# Side-chain variants of a nanobody against a fatty acid kinase subunit A-like protein

The target was a bacterial fatty acid kinase subunit A-like middle domain-containing protein.

Target sequence: MIEYKFDTQLLIEGKNLSEDDINEYITKNIEGDCLLAVGDEELIKIHFHTNTPWKVVEYCASLGEIYDIVIENMERQANGLKG

Starting nanobody, numbered sequentially along the chain: EVQLVESGGGVVQPGGSLRLSCAASGFTFSSHLMYWYRQAAGIERELIATITRSGKANYVDSVKGRFTISRDNSENTMYLQMNSLRAEDTGLYYCARIKGVRTLDFYWGQGTLVTVSS

This is the structural model for those sequences.
């Protein structure tokens, strides 16, 4: 059973990025599981399972330039479909 | 050279507790996010908890309320307190540090075995 359908991954490139702030914000404000928010003050990689991937994208876009954005529907993939 | 050494695993009954330790060397421990992963037989490693440089914790749903991650930067050591253990918690527990951000590649320890059985 998949509780959070979307595997959401992206890079954030910017200045003065904070792993601590990003981890705290997503944990408190976006429902999901399996959060990885890692990097340094110029580059952060995000991995998160959520049903609201648009909230992740919106927040991360406010921090810097986002790219390598991949959102895959894991529920579709579990049924042999393209996610 | 980055080294991570887990310890504290063992055999416990359901409902029991264990405390795992991860001794880190070869890098500035206080400057890095740290992770606990686990791996049951025949399954890929799964993330269970993260801890930020300042000690802010994050957990996957399956362990929330039962596990507590912590760190002591003066001792270069991360901990995982595991309470209310269940059979499904059985597996090899790894501490990890990011190696490559773009690829989400990690340095891993050798792991410490936790067996929850009656």

All structures were computed, so every effect on binding is a prediction rather than a measurement.

## CDR3 at the target's strands and CDR2 at its helix

The first round made the binder swaps Tyr59→Phe/Arg102→Ser. Tyr59 had only grazed target Asp33, whereas Arg102, in CDR3, lay against target Leu11 and Leu43 and hydrogen-bonded to Tyr67. Predicted affinity fell, and the starting design remained the current lead. Phe59 behaved like the tyrosine, but Ser102 reached only target Leu11, and binder Thr52 left target Asn23. The shortening at 102 was the likelier cause, although the swaps were not separated.

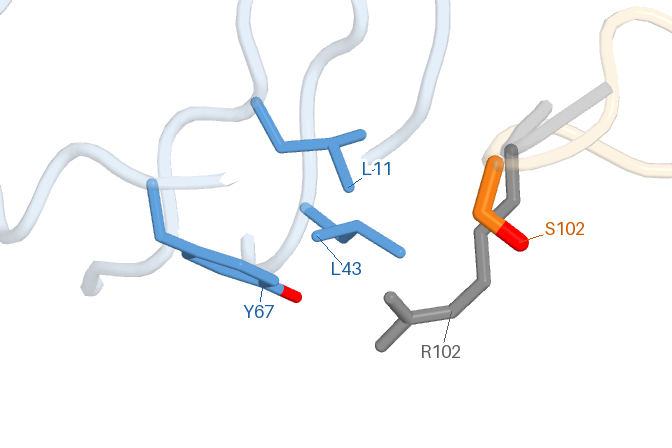
Arg102→Ser with target Leu11, Leu43 and Tyr67, showing the old side chain in gray, the new in orange and target residues in blue. Here and below, any dashes link polar atoms that lie close in one sampled model; a bond that most other predictions lack is treated as absent in the text.

Round two, Asn58→Thr, replaced a CDR2 residue that hydrogen-bonded to Thr27 on the target's helix. Predicted binding was essentially unchanged, and the swap was not kept. Threonine merely brushed target Asn23 and Thr27, suggesting that the original bond contributed little.

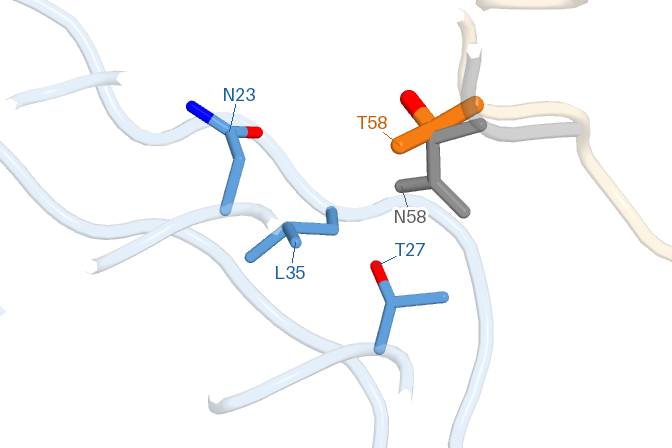
Asn58→Thr with target Asn23, Thr27 and Leu35.

In round three, Arg102→Leu altered only the arginine that spanned target Leu11, Leu43 and Tyr67. The calculation disfavored it. Of those partners leucine retained just Leu11, and binder Val101 lost target Leu43. Hydrophobicity alone apparently could not replace arginine's reach and hydrogen-bonding tip.

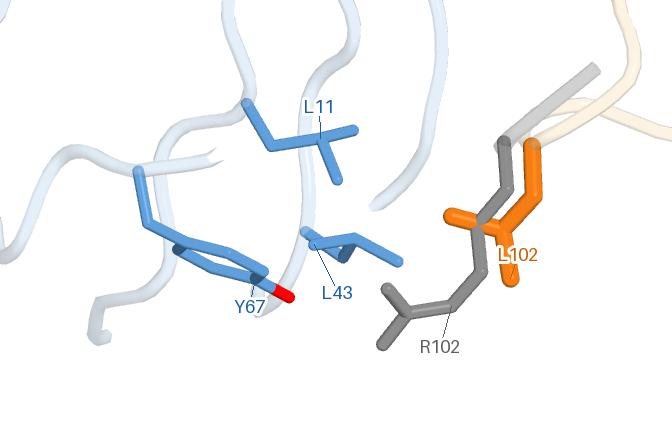
Arg102→Leu with target Leu11, Leu43 and Tyr67.

Round four, Ser54→Thr/Arg102→Gly, removed the same arginine side chain and changed a CDR2 serine bonded to target Asp20. Predicted binding was far weaker, and no reliable pose emerged. Lost packing at 102 and crowding by threonine's methyl group could each have contributed.

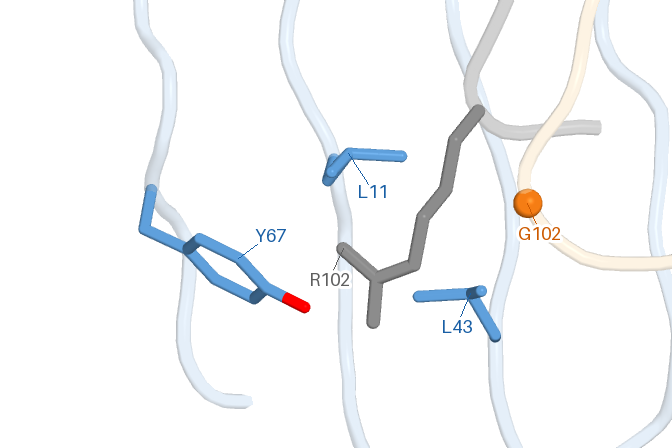
Arg102→Gly laid onto the earlier design's pose, with target Leu11, Leu43 and Tyr67.

## CDR1 and CDR2 between strand and helix

Round five introduced Tyr35→Gln in CDR1, where the ring had rested on target Leu36. Predicted affinity rose, and this variant became the current lead. Glutamine scarcely reached that leucine, but binder Leu33 gained target Val38 and binder Asn58 bonded to target Asn23. Meanwhile, binder Leu47 and Arg102 lost target Leu36 and Leu11, respectively. This mixed exchange did not clearly explain the gain.

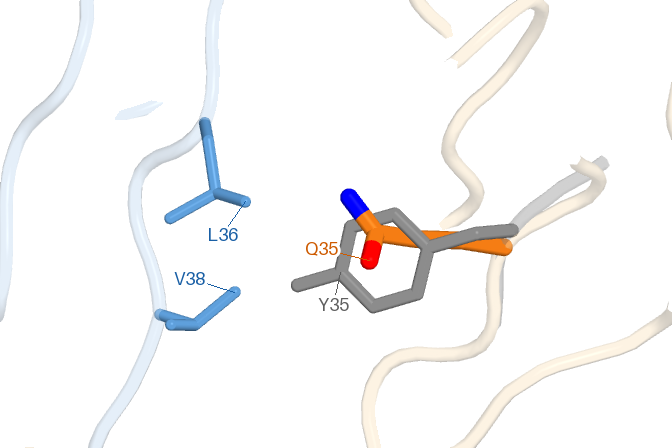
Tyr35→Gln with target Leu36 and Val38.

Round six applied Leu33→Tyr to a CDR1 residue touching target Glu19 and Val38. Predicted affinity held level, so the current lead kept leucine. Tyrosine added packing against target Leu36 and Ala37 and a bond to the latter's backbone, while binder Arg53 gained a salt bridge to target Glu19. The extra contacts brought no evident advantage.

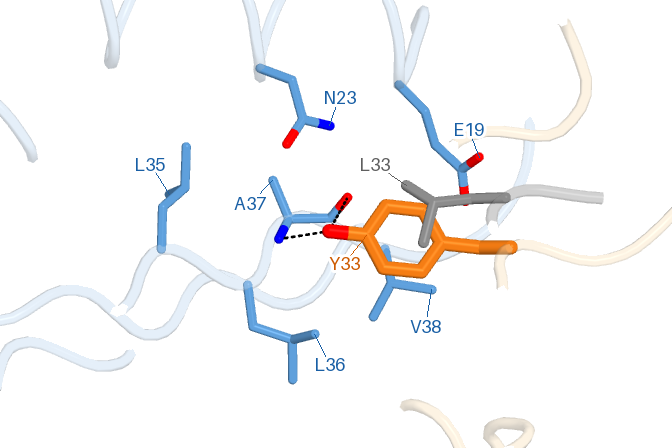
Leu33→Tyr with target Glu19, Leu36, Ala37 and Val38.

In round seven, Ser54→Lys replaced the small hydrogen-bonding partner of target Asp20. The swap was predicted to diminish binding sharply, and the binder could not be placed with confidence. Although lysine can pair with aspartate, the site may have lacked room for so long a side chain.

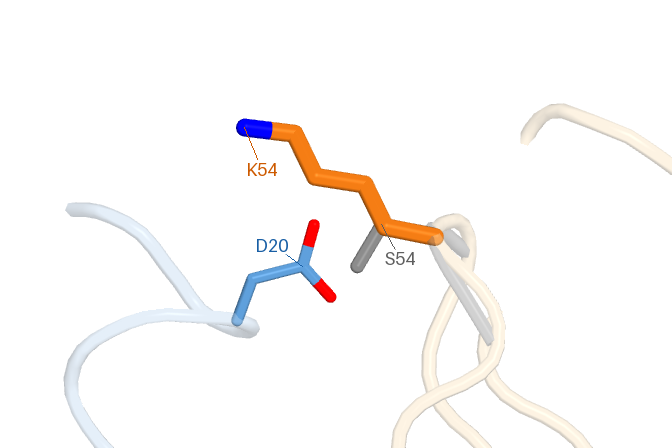
Ser54→Lys laid onto the earlier design's pose, with target Asp20.

Round eight combined Gln35→Tyr/Asn58→Tyr. Gln35 had lightly touched target Leu36, and Asn58 had bonded to target Asn23. The calculation favored the pair, which became the current lead. Tyr35 again rested on target Leu36, and Tyr58 lay across target Asn23, Glu24 and Thr27, although binder Leu33 and Thr52 each lost some packing. Only Tyr58 now differed from the start, so the net gain probably came from its broad ring covering the helix.

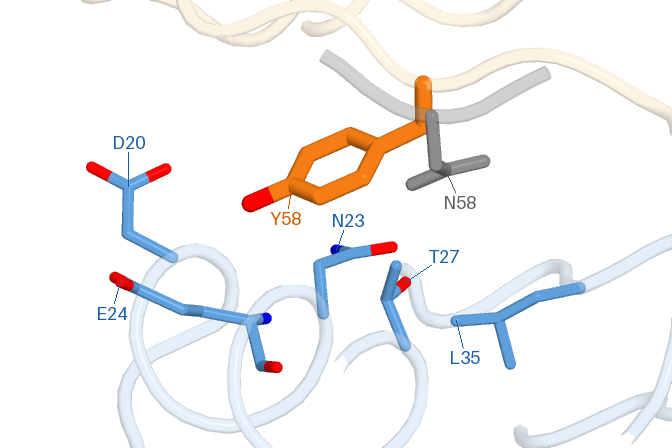
Asn58→Tyr with target Asn23, Glu24 and Thr27.

Round nine tried Leu33→Tyr in this background, where leucine touched only target Glu19. Predicted binding was far stronger, and the variant took over as the current lead. Tyr33 kept that contact and hydrogen-bonded to both the side chain and backbone of target Asp20, while binder Val101 gained target Val38. The contrast with round six suggested that binder positions 35 and 58 influenced how the ring settled.

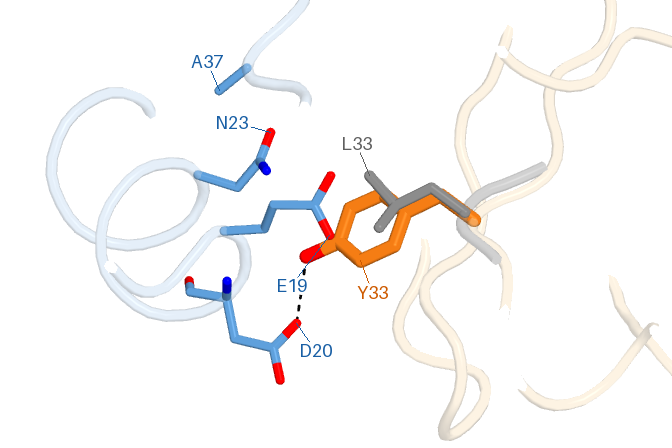
Leu33→Tyr with target Glu19, Asp20, Asn23 and Ala37.

Round ten tested His32→Tyr/Arg53→Lys. His32 had no persistent partner, and Arg53 formed a salt bridge with target Glu19. Predicted affinity hardly moved, and neither swap was retained. Tyr32 was likewise unengaged and Lys53 only skimmed the glutamate, implying that the bridge was dispensable.

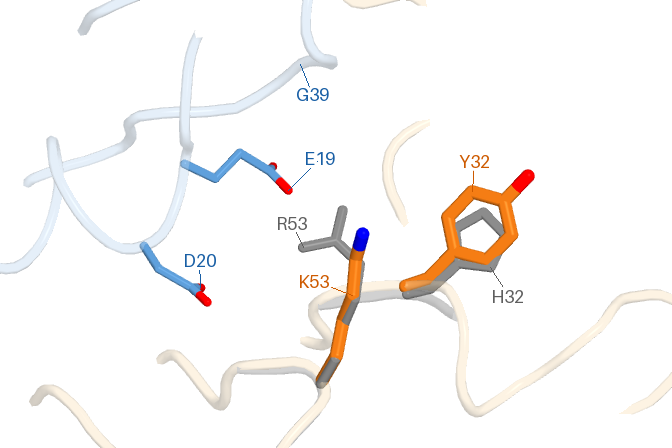
His32→Tyr/Arg53→Lys with target Glu19, Asp20 and Gly39.

In round eleven, Tyr35→Asp/Thr50→Leu changed the ring on target Leu36 and a CDR2 threonine that grazed target Leu35. The pair was strongly disfavored by the calculation and gave no dependable complex. Burying a carboxylate beside leucine may have been costly, although added bulk at 50 could also have mattered.

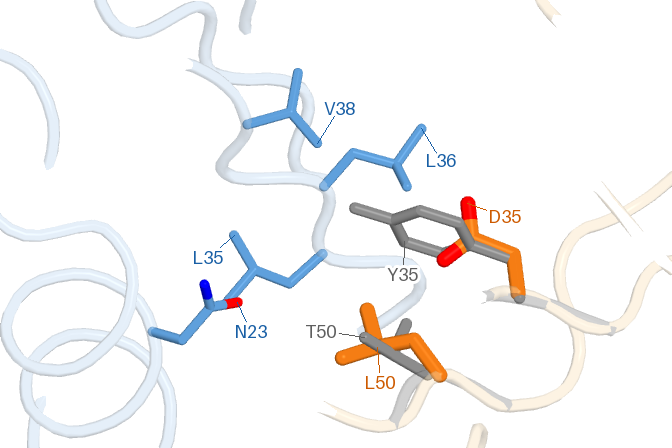
Tyr35→Asp/Thr50→Leu laid onto the earlier design's pose, with target Asn23, Leu35, Leu36 and Val38.

## The strand surface and the neighboring helix

Round twelve made the CDR3 swap Val101→Glu, at a residue nestled among target Val38, Gly39, Leu43 and Lys45. Predicted affinity fell steeply. The binder shifted, leaving Glu101 in marginal contact with target Asp40 and separating its framework Leu47 from target Cys34 and Leu36. Despite the nearby lysine, this largely nonpolar site seemed ill suited to a carboxylate.

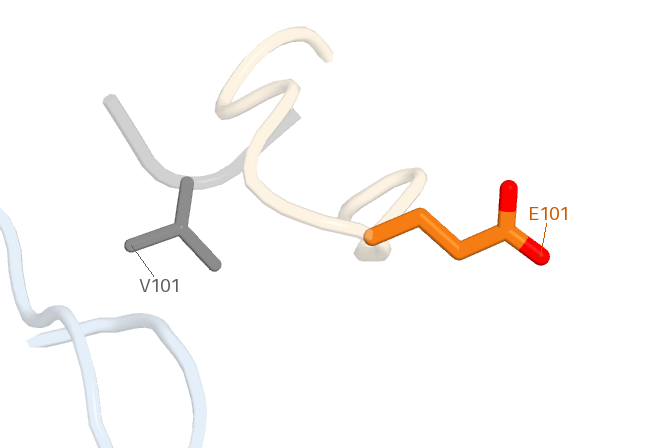
Val101→Glu, with the old binder laid onto the new pose.

Round thirteen, Tyr33→Phe, removed the hydroxyl from the ring that touched target Glu19 and bonded to Asp20. Predicted binding was comparable, and the current lead kept tyrosine. Phenylalanine packed against both residues, while binder Arg53 gained a salt bridge to target Asp20. Either the ring mattered more than its hydrogen bonds, or the new contacts compensated.

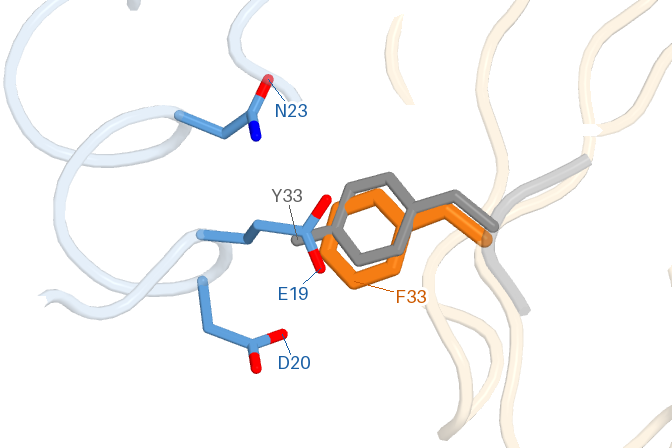
Tyr33→Phe with target Glu19, Asp20 and Asn23.

Round fourteen paired Arg53→Leu/Arg102→Glu. Arg53 had bridged to target Glu19, and Arg102 had engaged target Leu11, Leu43, Tyr67 and the Lys45 backbone. Together the swaps were predicted to diminish binding greatly. Leu53 found no stable partner, Glu102 retained only target Leu11, and binder Leu104 lost target His47. Earlier rounds pointed toward position 102, but a cost at 53 could not be excluded.

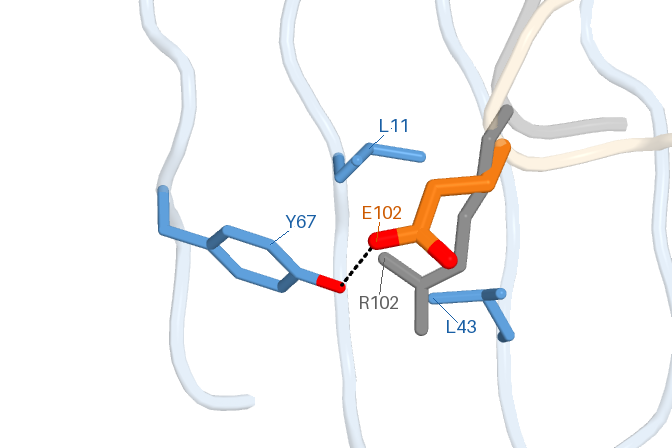
Arg102→Glu with target Leu11, Leu43 and Tyr67.

In round fifteen, Thr50→Leu/Ile98→Met altered the light contact with target Leu35 and a CDR3 residue seated on target Val38. Predicted binding was weaker. Met98 still met that valine and Leu50 only brushed target Leu35 and Leu36. Despite some gains elsewhere, binder Val101, Arg102 and Leu104 lost target Val38, Leu11 and Leu36, respectively. Either change in shape may have unsettled CDR3.

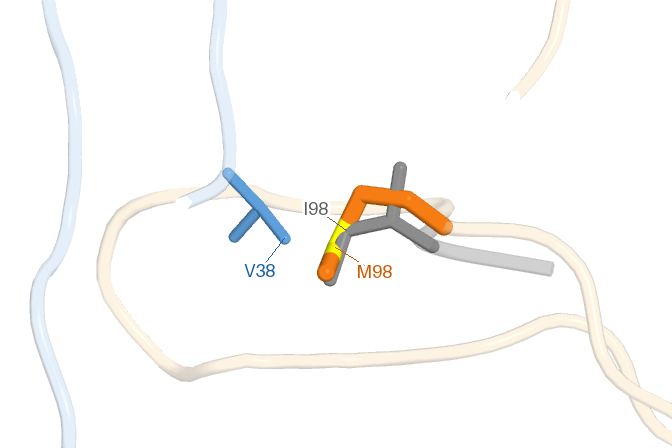
Ile98→Met with target Val38.

Round sixteen, Tyr33→Asn/Tyr58→Asn, replaced one ring at target Glu19 and Asp20 and another at target Asn23 and Thr27. Predicted affinity fell markedly. Asn33 hydrogen-bonded to target Glu19, but Asn58 made no lasting contact, and binder Phe106 lost target Leu36. Small amides apparently could not cover the helix as the two rings had.

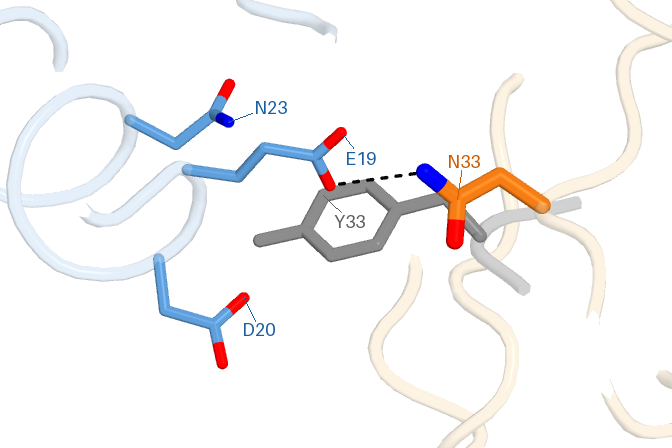
Tyr33→Asn with target Glu19, Asp20 and Asn23.

## Loop margins and the surroundings of target Leu36

Round seventeen introduced Ser31→Asp/Gly100→Asn at CDR1 and CDR3 positions lacking consistent target contacts. The calculation was indifferent, and the current lead stood. Binder Tyr35 gained target Val38, but neither new side chain engaged the target, which probably explained the tolerance.

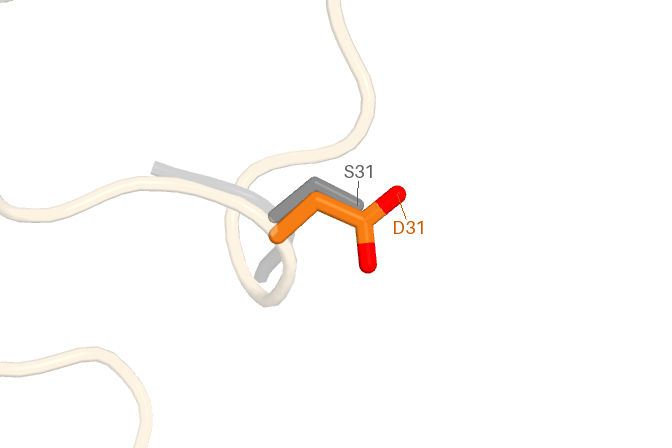
Close-up of Ser31→Asp in the binder.

In round eighteen, Leu104→Glu changed a CDR3 residue lying against target Leu36, Lys45 and His47. Predicted binding was much weaker, with no trustworthy pose. As at position 101, the cost of stripping water from a charge probably outweighed any attraction to the target's lysine.

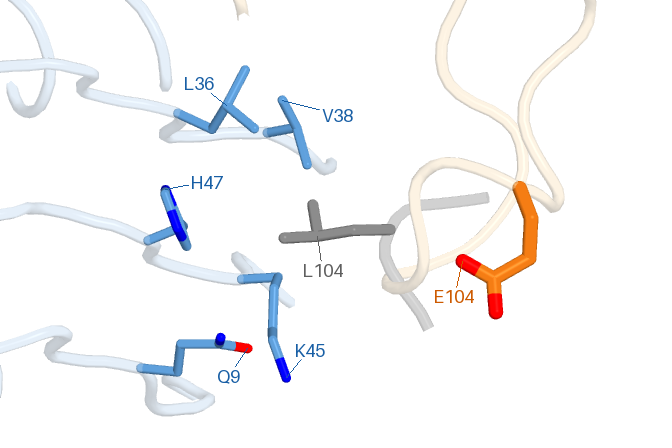
Leu104→Glu laid onto the earlier design's pose, with target Leu36, Lys45 and His47.

Round nineteen made Tyr35→Lys/Tyr58→Phe, changing the ring on target Leu36 and the ring on target Asn23 and Thr27. The calculation heavily disfavored the pair and left the binding arrangement uncertain. Since phenylalanine preserved the ring at 58, charge at 35 was the more plausible cause, though neither swap was tested alone.

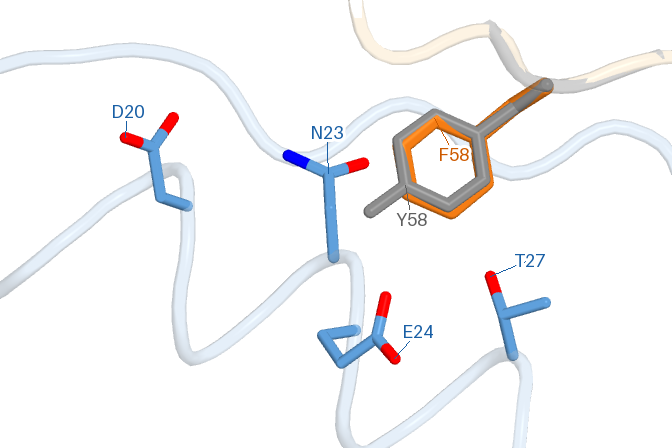
Tyr58→Phe laid onto the earlier design's pose, with target Asp20, Asn23, Glu24 and Thr27.

## The interface as a whole

The highest-ranked design was that of round nine, which differed from the start by Leu33→Tyr/Asn58→Tyr. Its interface was modeled with confidence, and its predicted binding was far stronger than that of the starting nanobody.

Final sequence: EVQLVESGGGVVQPGGSLRLSCAASGFTFSSHYMYWYRQAAGIERELIATITRSGKAYYVDSVKGRFTISRDNSENTMYLQMNSLRAEDTGLYYCARIKGVRTLDFYWGQGTLVTVSS

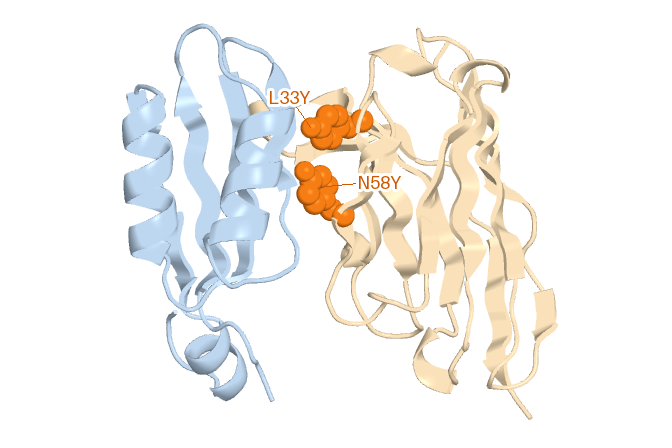
The whole final complex, with the target pale blue, the binder pale orange and side chains differing from the start as orange spheres.

Along the target's helix, the predictions favored aromatic rings at binder positions 33 and 58. Tyrosine and phenylalanine served similarly at 33, although tyrosine's advantage over leucine appeared only alongside Tyr35 and Tyr58. On the target's strands, they favored nonpolar binder residues Ile98, Val101 and Leu104, with Arg102 reaching across the target's leucines to its Tyr67. Binder position 35 accepted uncharged tyrosine or glutamine, the latter being preferred in the starting background. Framework Leu47, Val60 and Asp61 met the target around Asp33 to Leu36 but were never varied.

The predictions argued against glutamate at binder positions 101 and 104, lysine at 54, and every tested replacement of Arg102. Charge at 35 and leucine at 50 also looked unfavorable, as did methionine at 98, on the weaker evidence of paired swaps. Binder positions 31, 32 and 100 appeared freer to vary.